# Shaping an antibody against a plant Defective in cullin neddylation protein

A tryptophan on a helix, with its broad aromatic ring, is the landmark of this binding site. The target is the Defective in cullin neddylation protein from Pentapetalae, possibly just one domain of it, and the binder is an antibody Fv. All structures and binding effects here are computed predictions, not measurements.

Target sequence: MRKHYLSQFLSLFMLLSPFFPGSEEKQKSIDIESICQLLDLVLGSHFQAQVDYFNEYLKIQSDYKVINMDQWMGFYRFCNEISFPDFSNYDPELAWPLILDNFVEWMRAERT

Starting antibody: VH: QVQLVQSGAEVKKPGASVKVSCKASGYISKGDLIHWVRQAPGQGLEWMGYILFKNGYAKYNEKFRGKATMTSDTSASTAYMELSSLRSDDTAVYYCARSKLVLNPMDYWGQGTTVTVSS VL: DIVMTQSPSTLSASVGDRVTITCKASQDVYKYLAWYQQKPGKAPKLLISDATSLQSGVPSRFSGSGSGTEFTLTISSLQPDDFATYFCQQYFYLLNTFGQGTKLEIK

Folding the sequences together gives this model.
């Protein structure tokens, strides 16, 4: 594990997470337009394809109007752990946020 | 099968605008993208952006942001691309092309629309 | 941004020749590479998708190979109808990128 790289990500996340500055999680959510910009800023250079496709999904789906902290951290974990774009190691029975189950299903359906 | 038919050739003066249409016939699904691709005389293909046909969301190549505006009219099964503040170096053939959204190539192409910008 | 580089820029060959055109990507695009044929005054036509999959109606003398960053289009026995310009295109990234093209001239 690259300690300075991980520390750099955590520092940037904490800076951008003024949306959750010790506040109750249910009172802090970020709208779709804003979260797409933040995903580009924070994750876009390392996970360009994943971020681009997820942002397109967020713009066209209608189930989610805002993104909370668990969904944000879930997507970060997804980018690091899941094989893209084949999702060969994605298991919907594991504890992924539902938005990611829906994203994977959308990616698979839209390809055919 | 899908067929894309574009509007006819346009001759414009510098500073004018032009709106090119791309009418889809046959089956177009809700996840289909309409791309716009430019080809200047004697040059290669240059991707300008796409529009998600059914909901109107567009993604632009940054080179063309502010120059090109992409729209769609689902009731007329038509996508549009408008070029503003035309210059002589906007002279090109403009193609529309369809793809499915996720990891798919452009499988159907319009015939192209020649836009000529001259004094 | 990802750069697609084709070689050669121009290729002269005789009917019956085996012809090979190469496309290099500046980043890994896995198998998500297409080949298009464009004849003078016509729109591009999709020949091959996913690096190796022939489109319906494309003659079997066309084949594609490669993955990752290096890809090849091969015409096993060149015909007069194959005079055209050929483009590769990656579609792994949503910012789609074309190669600069290879003009195939029949001697």
């Amino acid at each position: 594990m690259r300690k300075h790289y991980l520390s750099q990500f955590l520092s940037l996340f904490m800076l951008l997470s003024p949306f959750f500055p010790g506040s109750e999680e249910k009172q802090k959510s970020i709208d779709i337009e804003s979260i797409c910009q933040l995903l580009d800023l924070v994750l876009g250079s390392h996970f360009q394809a994943q971020v681009d496709y997820f942002n397109e999904y967020l713009k066209i789906q209608s189930d989610y109007k805002v993104i909370n902290m668990d969904q944000w951290m879930g997507f970060y974990r997804f980018c690091n752990e899941i094989s893209f774009p084949d999702f060969s190691n994605y298991d919907p029975e594991l504890a992924w946020p539902l938005i990611l189950d829906n994203f994977v299903e959308w990616m698979r359906a839209e390809r055919t | 099968q899908v067929q894309l038919v574009q509007s006819g050739a346009e001759v414009k003066k510098p500073g004018a605008s032009v709106k090119v249409s791309c009418k889809a016939s046959g089956y177009i699904s809700k996840g289909d993208l309409i791309h716009w691709v430019r080809q200047a005389p004697g040059q290669g293909l240059e991707w300008m952006g796409y529009i998600l046909f059914k909901n109107g969301y567009a993604k632009y190549n940054e080179k063309f942001r502010g120059k090109a505006t992409m729209t769609s009219d689902t009731s007329a099964s038509t996508a549009y691309m408008e070029l503003s503040s035309l210059r002589s170096d906007d002279t090109a053939v403009y193609y529309c092309a369809r793809s499915k959204l996720v990891l798919n190539p452009m499988d159907y192409w319009g015939q192209g629309t020649t836009v000529t910008v001259s004094s | 941004d990802i750069v697609m580089t084709q070689s050669p820029s121009t290729l002269s060959a005789s009917v019956g020749d085996r012809v090979t055109i190469t496309c290099k990507a500046s980043q890994d695009v896995y198998k998500y590479l297409a080949w298009y044929q464009q004849k003078p005054g016509k729109a591009p036509k999709l020949l091959i998708s996913d690096a190796t999959s022939l489109q319906s109606g494309v003659p079997s003398r066309f084949s594609g190979s490669g993955s990752g960053t290096e890809f090849t289009l091969t015409i096993s026995s060149l015909q007069p109808d194959d005079f055209a310009t050929y483009f590769c295109q990656q579609y792994f990234y949503l910012l789609n990128t074309f190669g600069q093209g290879t003009k195939l001239e029949i001697k």

Numbering is sequential along each chain, not by an antibody scheme. Antibody residues are marked heavy-chain or light-chain; all others belong to the target. Each candidate is compared with the parent, the best design so far.

## CDR-H3 and the tryptophan helix

Problem: What does heavy-chain L101H, in CDR-H3, do to predicted binding?

Solution: The modelled interaction gets stronger, and this candidate becomes the parent. Leucine simply rests against target W106. Histidine keeps that contact, hydrogen-bonds to the W106 backbone and reaches M107 and A109, so a compact polar ring seems to suit this spot. Elsewhere, target E56 gains a hydrogen bond from heavy-chain Y57 and a salt bridge from heavy-chain K59, while heavy-chain V102 leaves target E110.

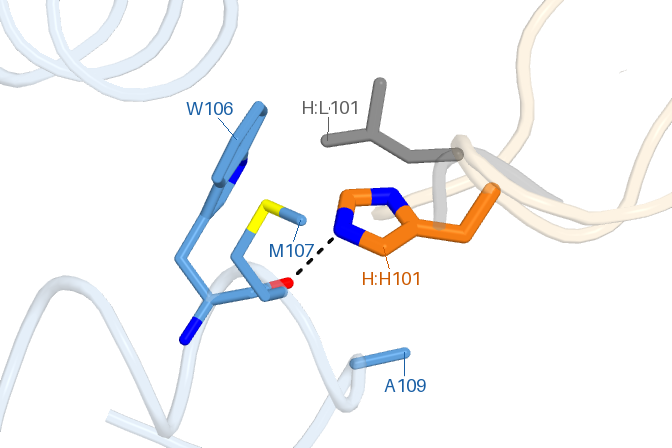
Heavy-chain L101H beside target W106, M107 and A109, with the old side chain overlaid in gray, the new one orange and the target's residues blue. Here and below, any dashes link polar atoms that lie close in one sampled model; a bond that most other predictions lack is treated as absent in the text.

## Around the tyrosine and glutamate helix

Problem: How does light-chain L94Y, in CDR-L3, fare?

Solution: It underperforms badly in silico. Leucine lies against target D52, Y53 and E56, whereas the tyrosine candidate cannot be placed reliably. The larger ring may crowd the helix.

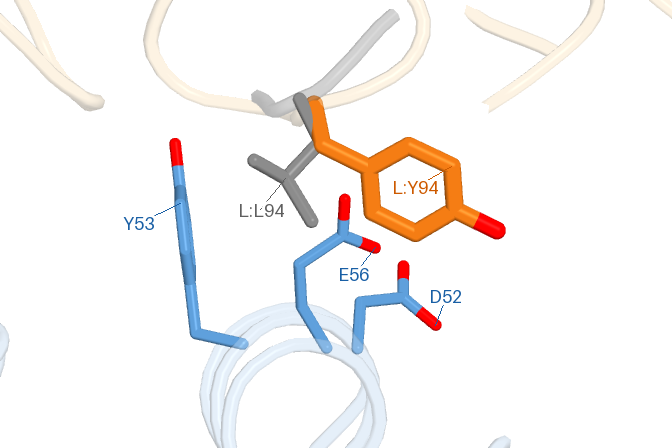
Light-chain L94Y with target D52, Y53 and E56.

Problem: Heavy-chain Y57F removes a hydroxyl from CDR-H2. What follows?

Solution: Computed binding goes down sharply. Tyrosine hydrogen-bonds to target E56 and touches target K59 and I60. Phenylalanine cannot make that bond, a plausible cause, although the model offers no dependable arrangement to inspect.

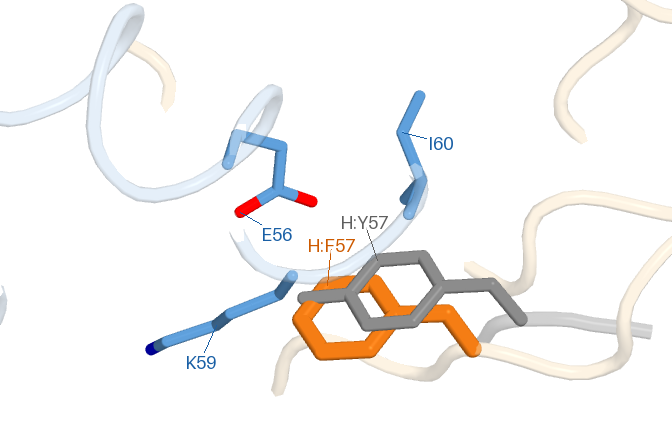
Heavy-chain Y57F with target E56, K59 and I60.

Problem: How does light-chain L94F compare with the parent?

Solution: It is predicted to weaken binding. Phenylalanine meets target D52, Y53 and E56 just as leucine does. Elsewhere, target P85 trades heavy-chain L103 for light-chain Y30, and heavy-chain N55 bonds to the target I60 backbone. These contacts do not explain the decline, but both aromatic results suggest that leucine fits better.

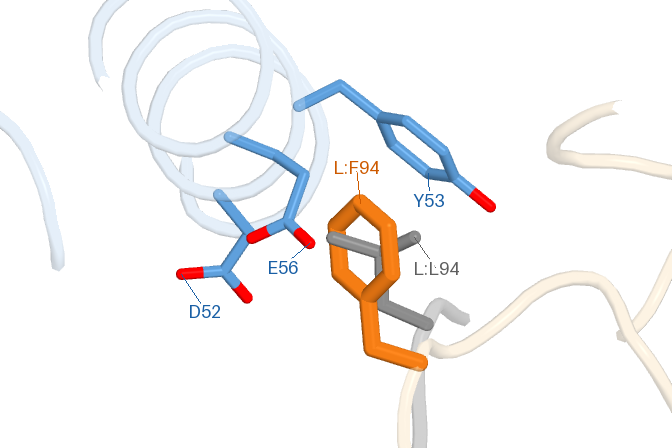
Light-chain L94F with target D52, Y53 and E56.

Problem: What is the effect of heavy-chain V102T, in CDR-H3?

Solution: The candidate is much less likely to bind, by the model. Valine touches both target Y53 and W106, while threonine keeps only Y53. The two side chains are similar in size, so the likely cost is a hydroxyl in a hydrophobic setting.

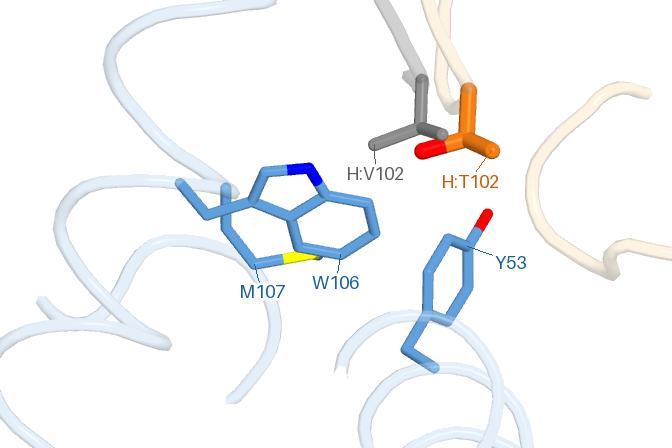
Heavy-chain V102T with target Y53, W106 and M107.

## CDR-H1 at the rim

Problem: Heavy-chain D32S removes a negative charge. How does the model respond?

Solution: Predicted binding is essentially unchanged, and the parent stays. Neither aspartate nor serine holds a lasting contact with the target, which probably explains the indifference.

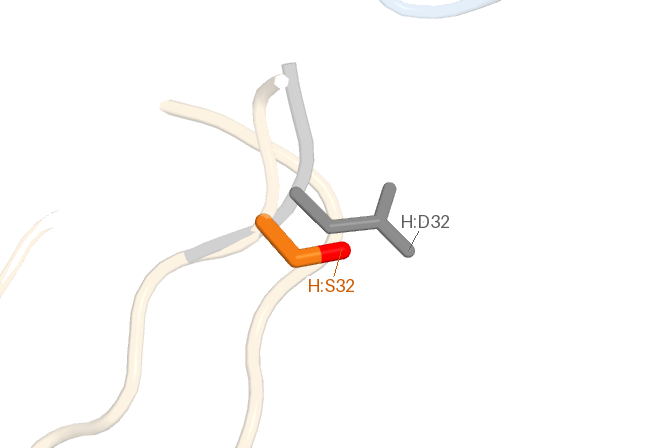
Heavy-chain D32S, with no target residue near enough to draw.

Problem: What comes of adding a side chain through heavy-chain G31N?

Solution: This candidate outperforms the parent in silico and replaces it. Glycine has no persistent contact, while asparagine grazes target W106, A109 and E110. A small polar group may suit this rim, though such faint contacts hardly explain the gain.

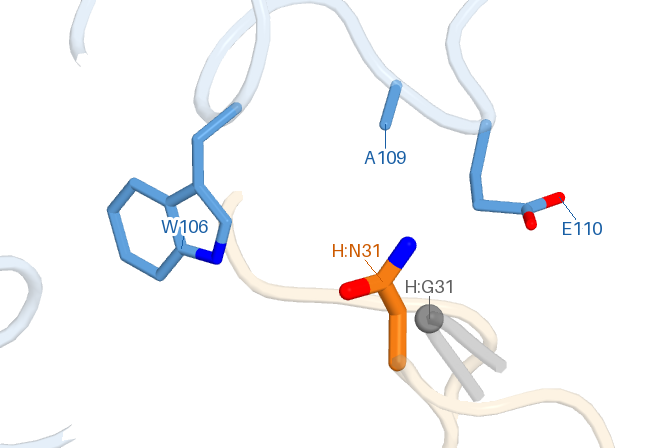
Heavy-chain G31N with target W106, A109 and E110.

## The CDR3 loops

Problem: Which way does heavy-chain L103W move computed binding?

Solution: It goes down. Leucine touches target Y53, P85 and M107, and its backbone bonds to R111. Tryptophan keeps all of this, hydrogen-bonds to Y53 and spreads onto F84, F87 and R111. The contacts leave the loss unexplained, and show that touching more of the target is no guarantee of improvement.

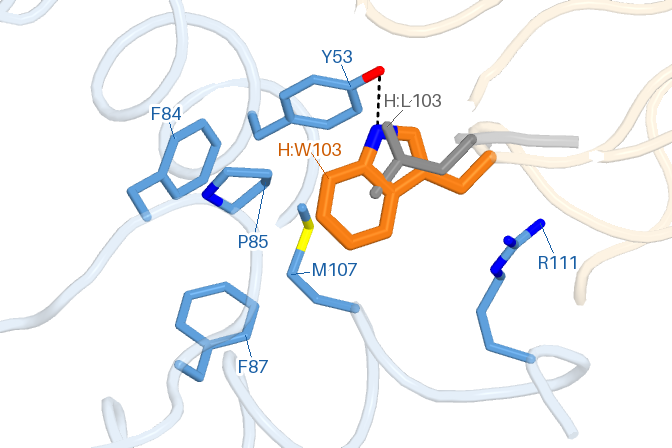
Heavy-chain L103W with target Y53, F84, P85, F87, M107 and R111.

Problem: What happens when heavy-chain K100R and V102P arrive together?

Solution: The modelled interaction gets weaker. Arginine exchanges lysine's contact with target E110 for a hydrogen bond to the T112 backbone, and proline keeps valine's partners, Y53 and W106. Nearby, heavy-chain H101 shifts from target A109 to M107, and heavy-chain L103 loses target P85. Proline may reshape the loop, but neither mutation is tested alone.

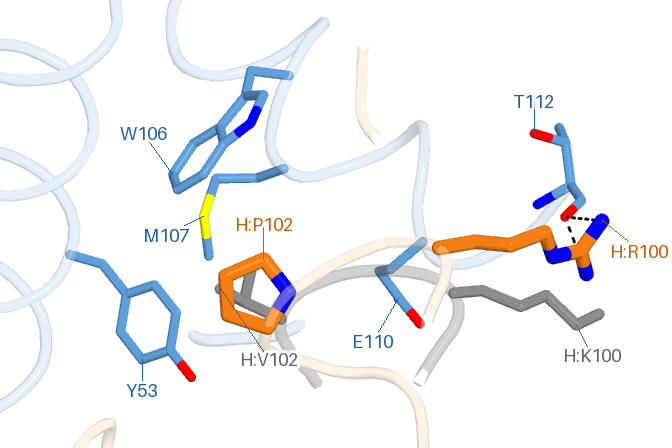
Heavy-chain K100R and V102P with target Y53, W106, M107, E110 and T112.

Problem: Heavy-chain H101Y swaps one ring for another. With what result?

Solution: The swap is predicted to weaken binding greatly. Histidine bonds to the target W106 backbone and sits against W106, A109 and E110; with tyrosine, the model finds no trustworthy placement. The longer side chain probably cannot reproduce that geometry.

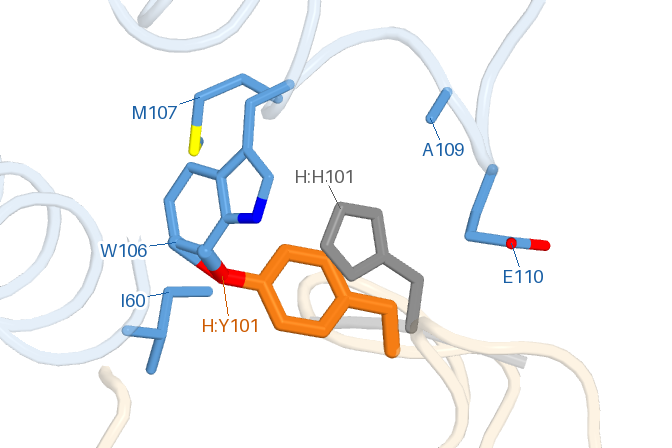
Heavy-chain H101Y with target I60, W106, M107, A109 and E110.

Problem: What does light-chain Y93P do in CDR-L3?

Solution: It makes the antibody far less likely to bind, by the model. Tyrosine leans on target A49, whereas proline only brushes Y53. The heavy chain gains hydrogen bonds but loses packing against target I60, A109 and P85. Such scattered changes suggest that proline's constrained backbone alters how the antibody sits.

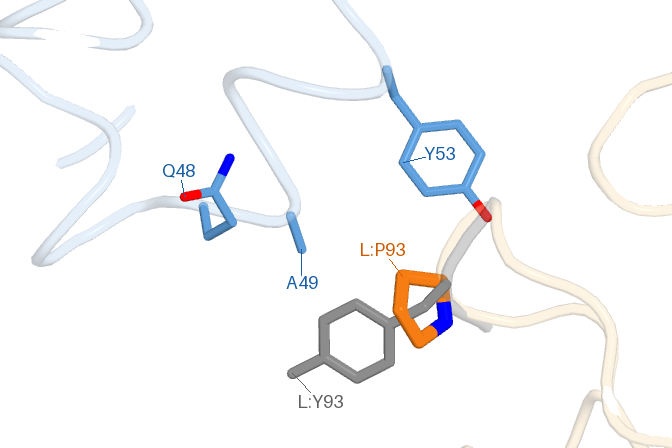
Light-chain Y93P with target Q48, A49 and Y53.

Problem: How does a candidate with heavy-chain H101M and V102Y perform?

Solution: It underperforms in silico. Methionine stays against target W106 and E110 but lacks histidine's backbone bond and A109 contact. Tyrosine retains valine's partners and adds a hydrogen bond to target E56. Either the lost bond or the added bulk could be responsible.

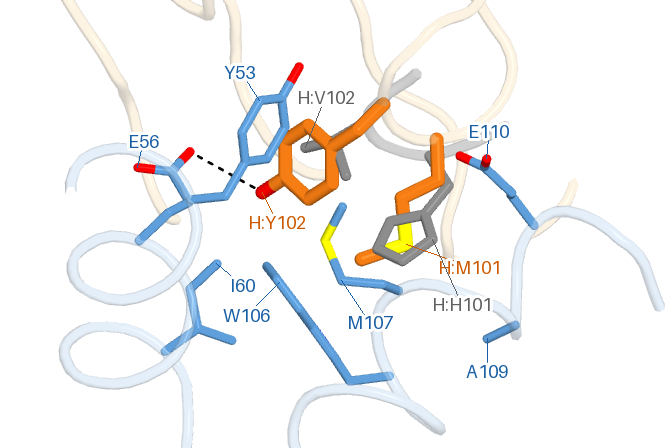
Heavy-chain H101M and V102Y with target residues including Y53, E56, W106, A109 and E110.

## The CDR2 loops and their neighbours

Problem: What results from pairing heavy-chain S29I, in CDR-H1, with light-chain D50G, in CDR-L2?

Solution: Computed binding goes down. Isoleucine gives up serine's faint touch on target E110, and glycine removes aspartate's salt bridge to R111. Heavy-chain N31 gains a bond to the target R111 backbone, while heavy-chain H101 leaves target E110. The lost charge pair is a reasonable suspect, but its effect is not isolated.

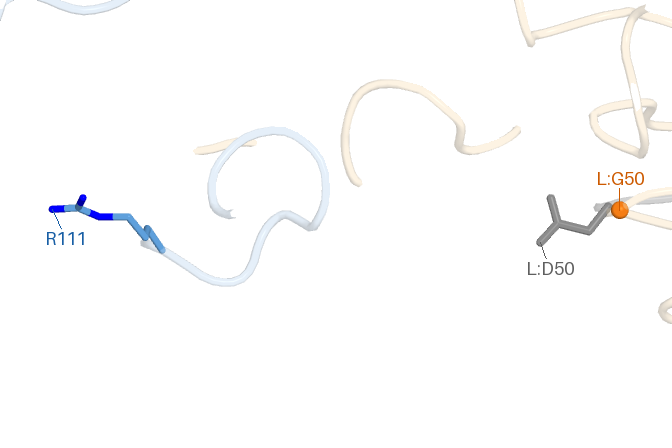
Light-chain D50G with target R111.

Problem: What results from pairing heavy-chain L52Y, in CDR-H2, with light-chain Y93S, in CDR-L3?

Solution: The pair is predicted to strengthen binding, and both mutations pass into the parent. Like leucine, the new tyrosine touches target I60, but it also lies against E56 and hydrogen-bonds to it, as heavy-chain Y57 releases its own bond there. Serine abandons target A49 and just grazes Y53. Heavy-chain N31 gains a bond to target W106, and light-chain Y30 reaches target P85. The new E56 bond may help, though the credit belongs to the pair.

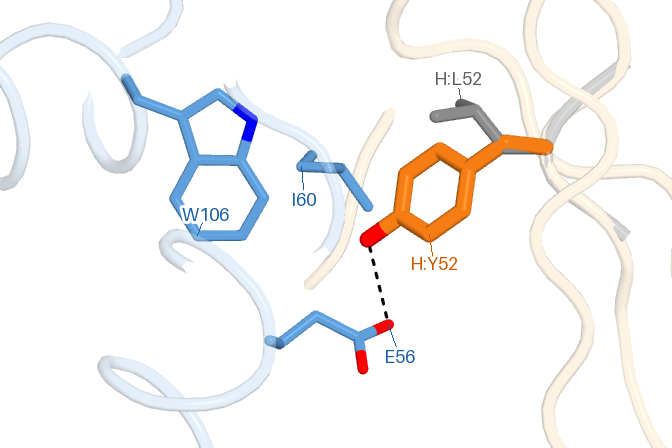
Heavy-chain L52Y with target E56, I60 and W106.

Problem: Heavy-chain S29E adds a negative charge to CDR-H1. What is the outcome?

Solution: The modelled interaction stays about level, and the parent is retained. Serine has no stable contact in this parent, and glutamate lands near the like-charged target E110. Solvent may soften any repulsion at this edge.

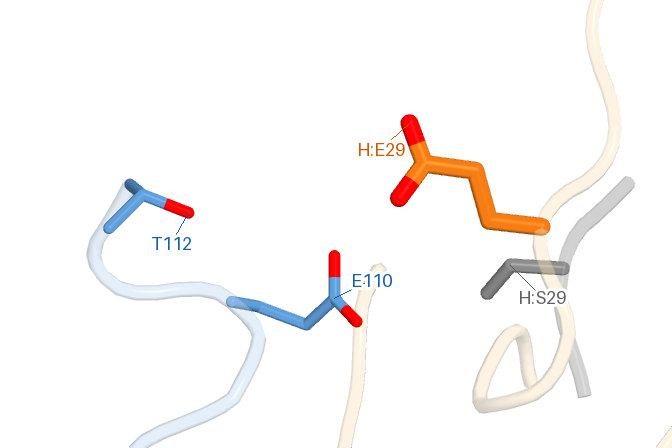
Heavy-chain S29E with target E110 and T112.

Problem: How do heavy-chain Y52R and L103D, in CDR-H2 and CDR-H3, fare together?

Solution: The modelled interaction gets much weaker, with no reliable structure for the complex. In the parent, tyrosine engages target E56 and I60, and leucine rests on Y53. Putting charges against partly hydrophobic surfaces is probably costly, but the blame cannot be divided.

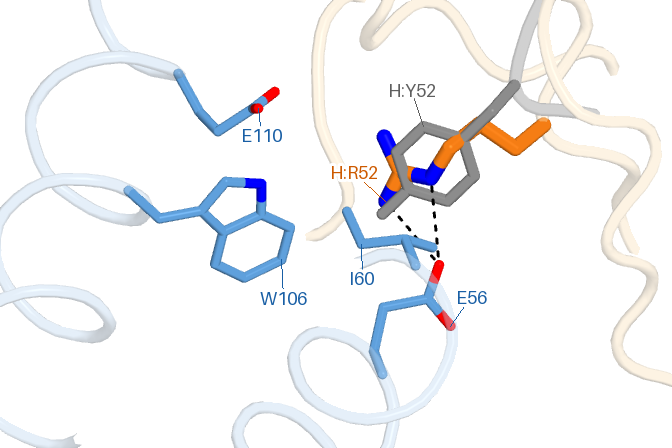
Heavy-chain Y52R with target E56, I60, W106 and E110.

## The whole interface

The best design carries heavy-chain G31N, L52Y and L101H with light-chain Y93S. It far outperforms the start in silico, and its interface is predicted with confidence.

Final antibody: VH: QVQLVQSGAEVKKPGASVKVSCKASGYISKNDLIHWVRQAPGQGLEWMGYIYFKNGYAKYNEKFRGKATMTSDTSASTAYMELSSLRSDDTAVYYCARSKHVLNPMDYWGQGTTVTVSS VL: DIVMTQSPSTLSASVGDRVTITCKASQDVYKYLAWYQQKPGKAPKLLISDATSLQSGVPSRFSGSGSGTEFTLTISSLQPDDFATYFCQQYFSLLNTFGQGTKLEIK

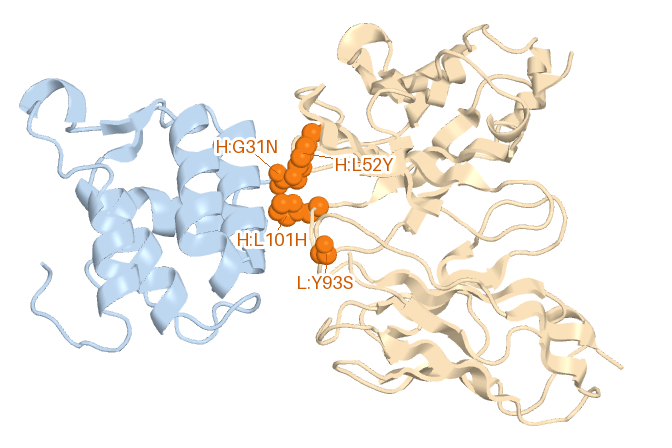
The final complex, with the target pale blue, the antibody pale orange and side chains that differ from the start as orange spheres.

Around target W106, the predictions favor compact side chains: histidine at heavy-chain 101 to bond with the backbone, valine at heavy-chain 102 to span target Y53 and W106, and asparagine at heavy-chain 31 on the rim. At target E56, they favor hydrogen-bond donors and a positive charge, supplied by heavy-chain Y50, Y52 and K59, with heavy-chain Y57 covering target K59 and I60.

Against target Y53, the model prefers leucine to the aromatic alternatives at light-chain 94 and heavy-chain 103. Light-chain Y30, Y32 and F92 surround target P85, although none is varied. Heavy-chain 29 and 32 appear tolerant of polar substitutions.

The predictions argue against tyrosine at heavy-chain 101, polarity at heavy-chain 102, proline at light-chain 93 and removing a hydroxyl that bonds to target E56. More tentatively, they disfavor charges at heavy-chain 52 and 103, and losing the salt bridge between light-chain D50 and target R111.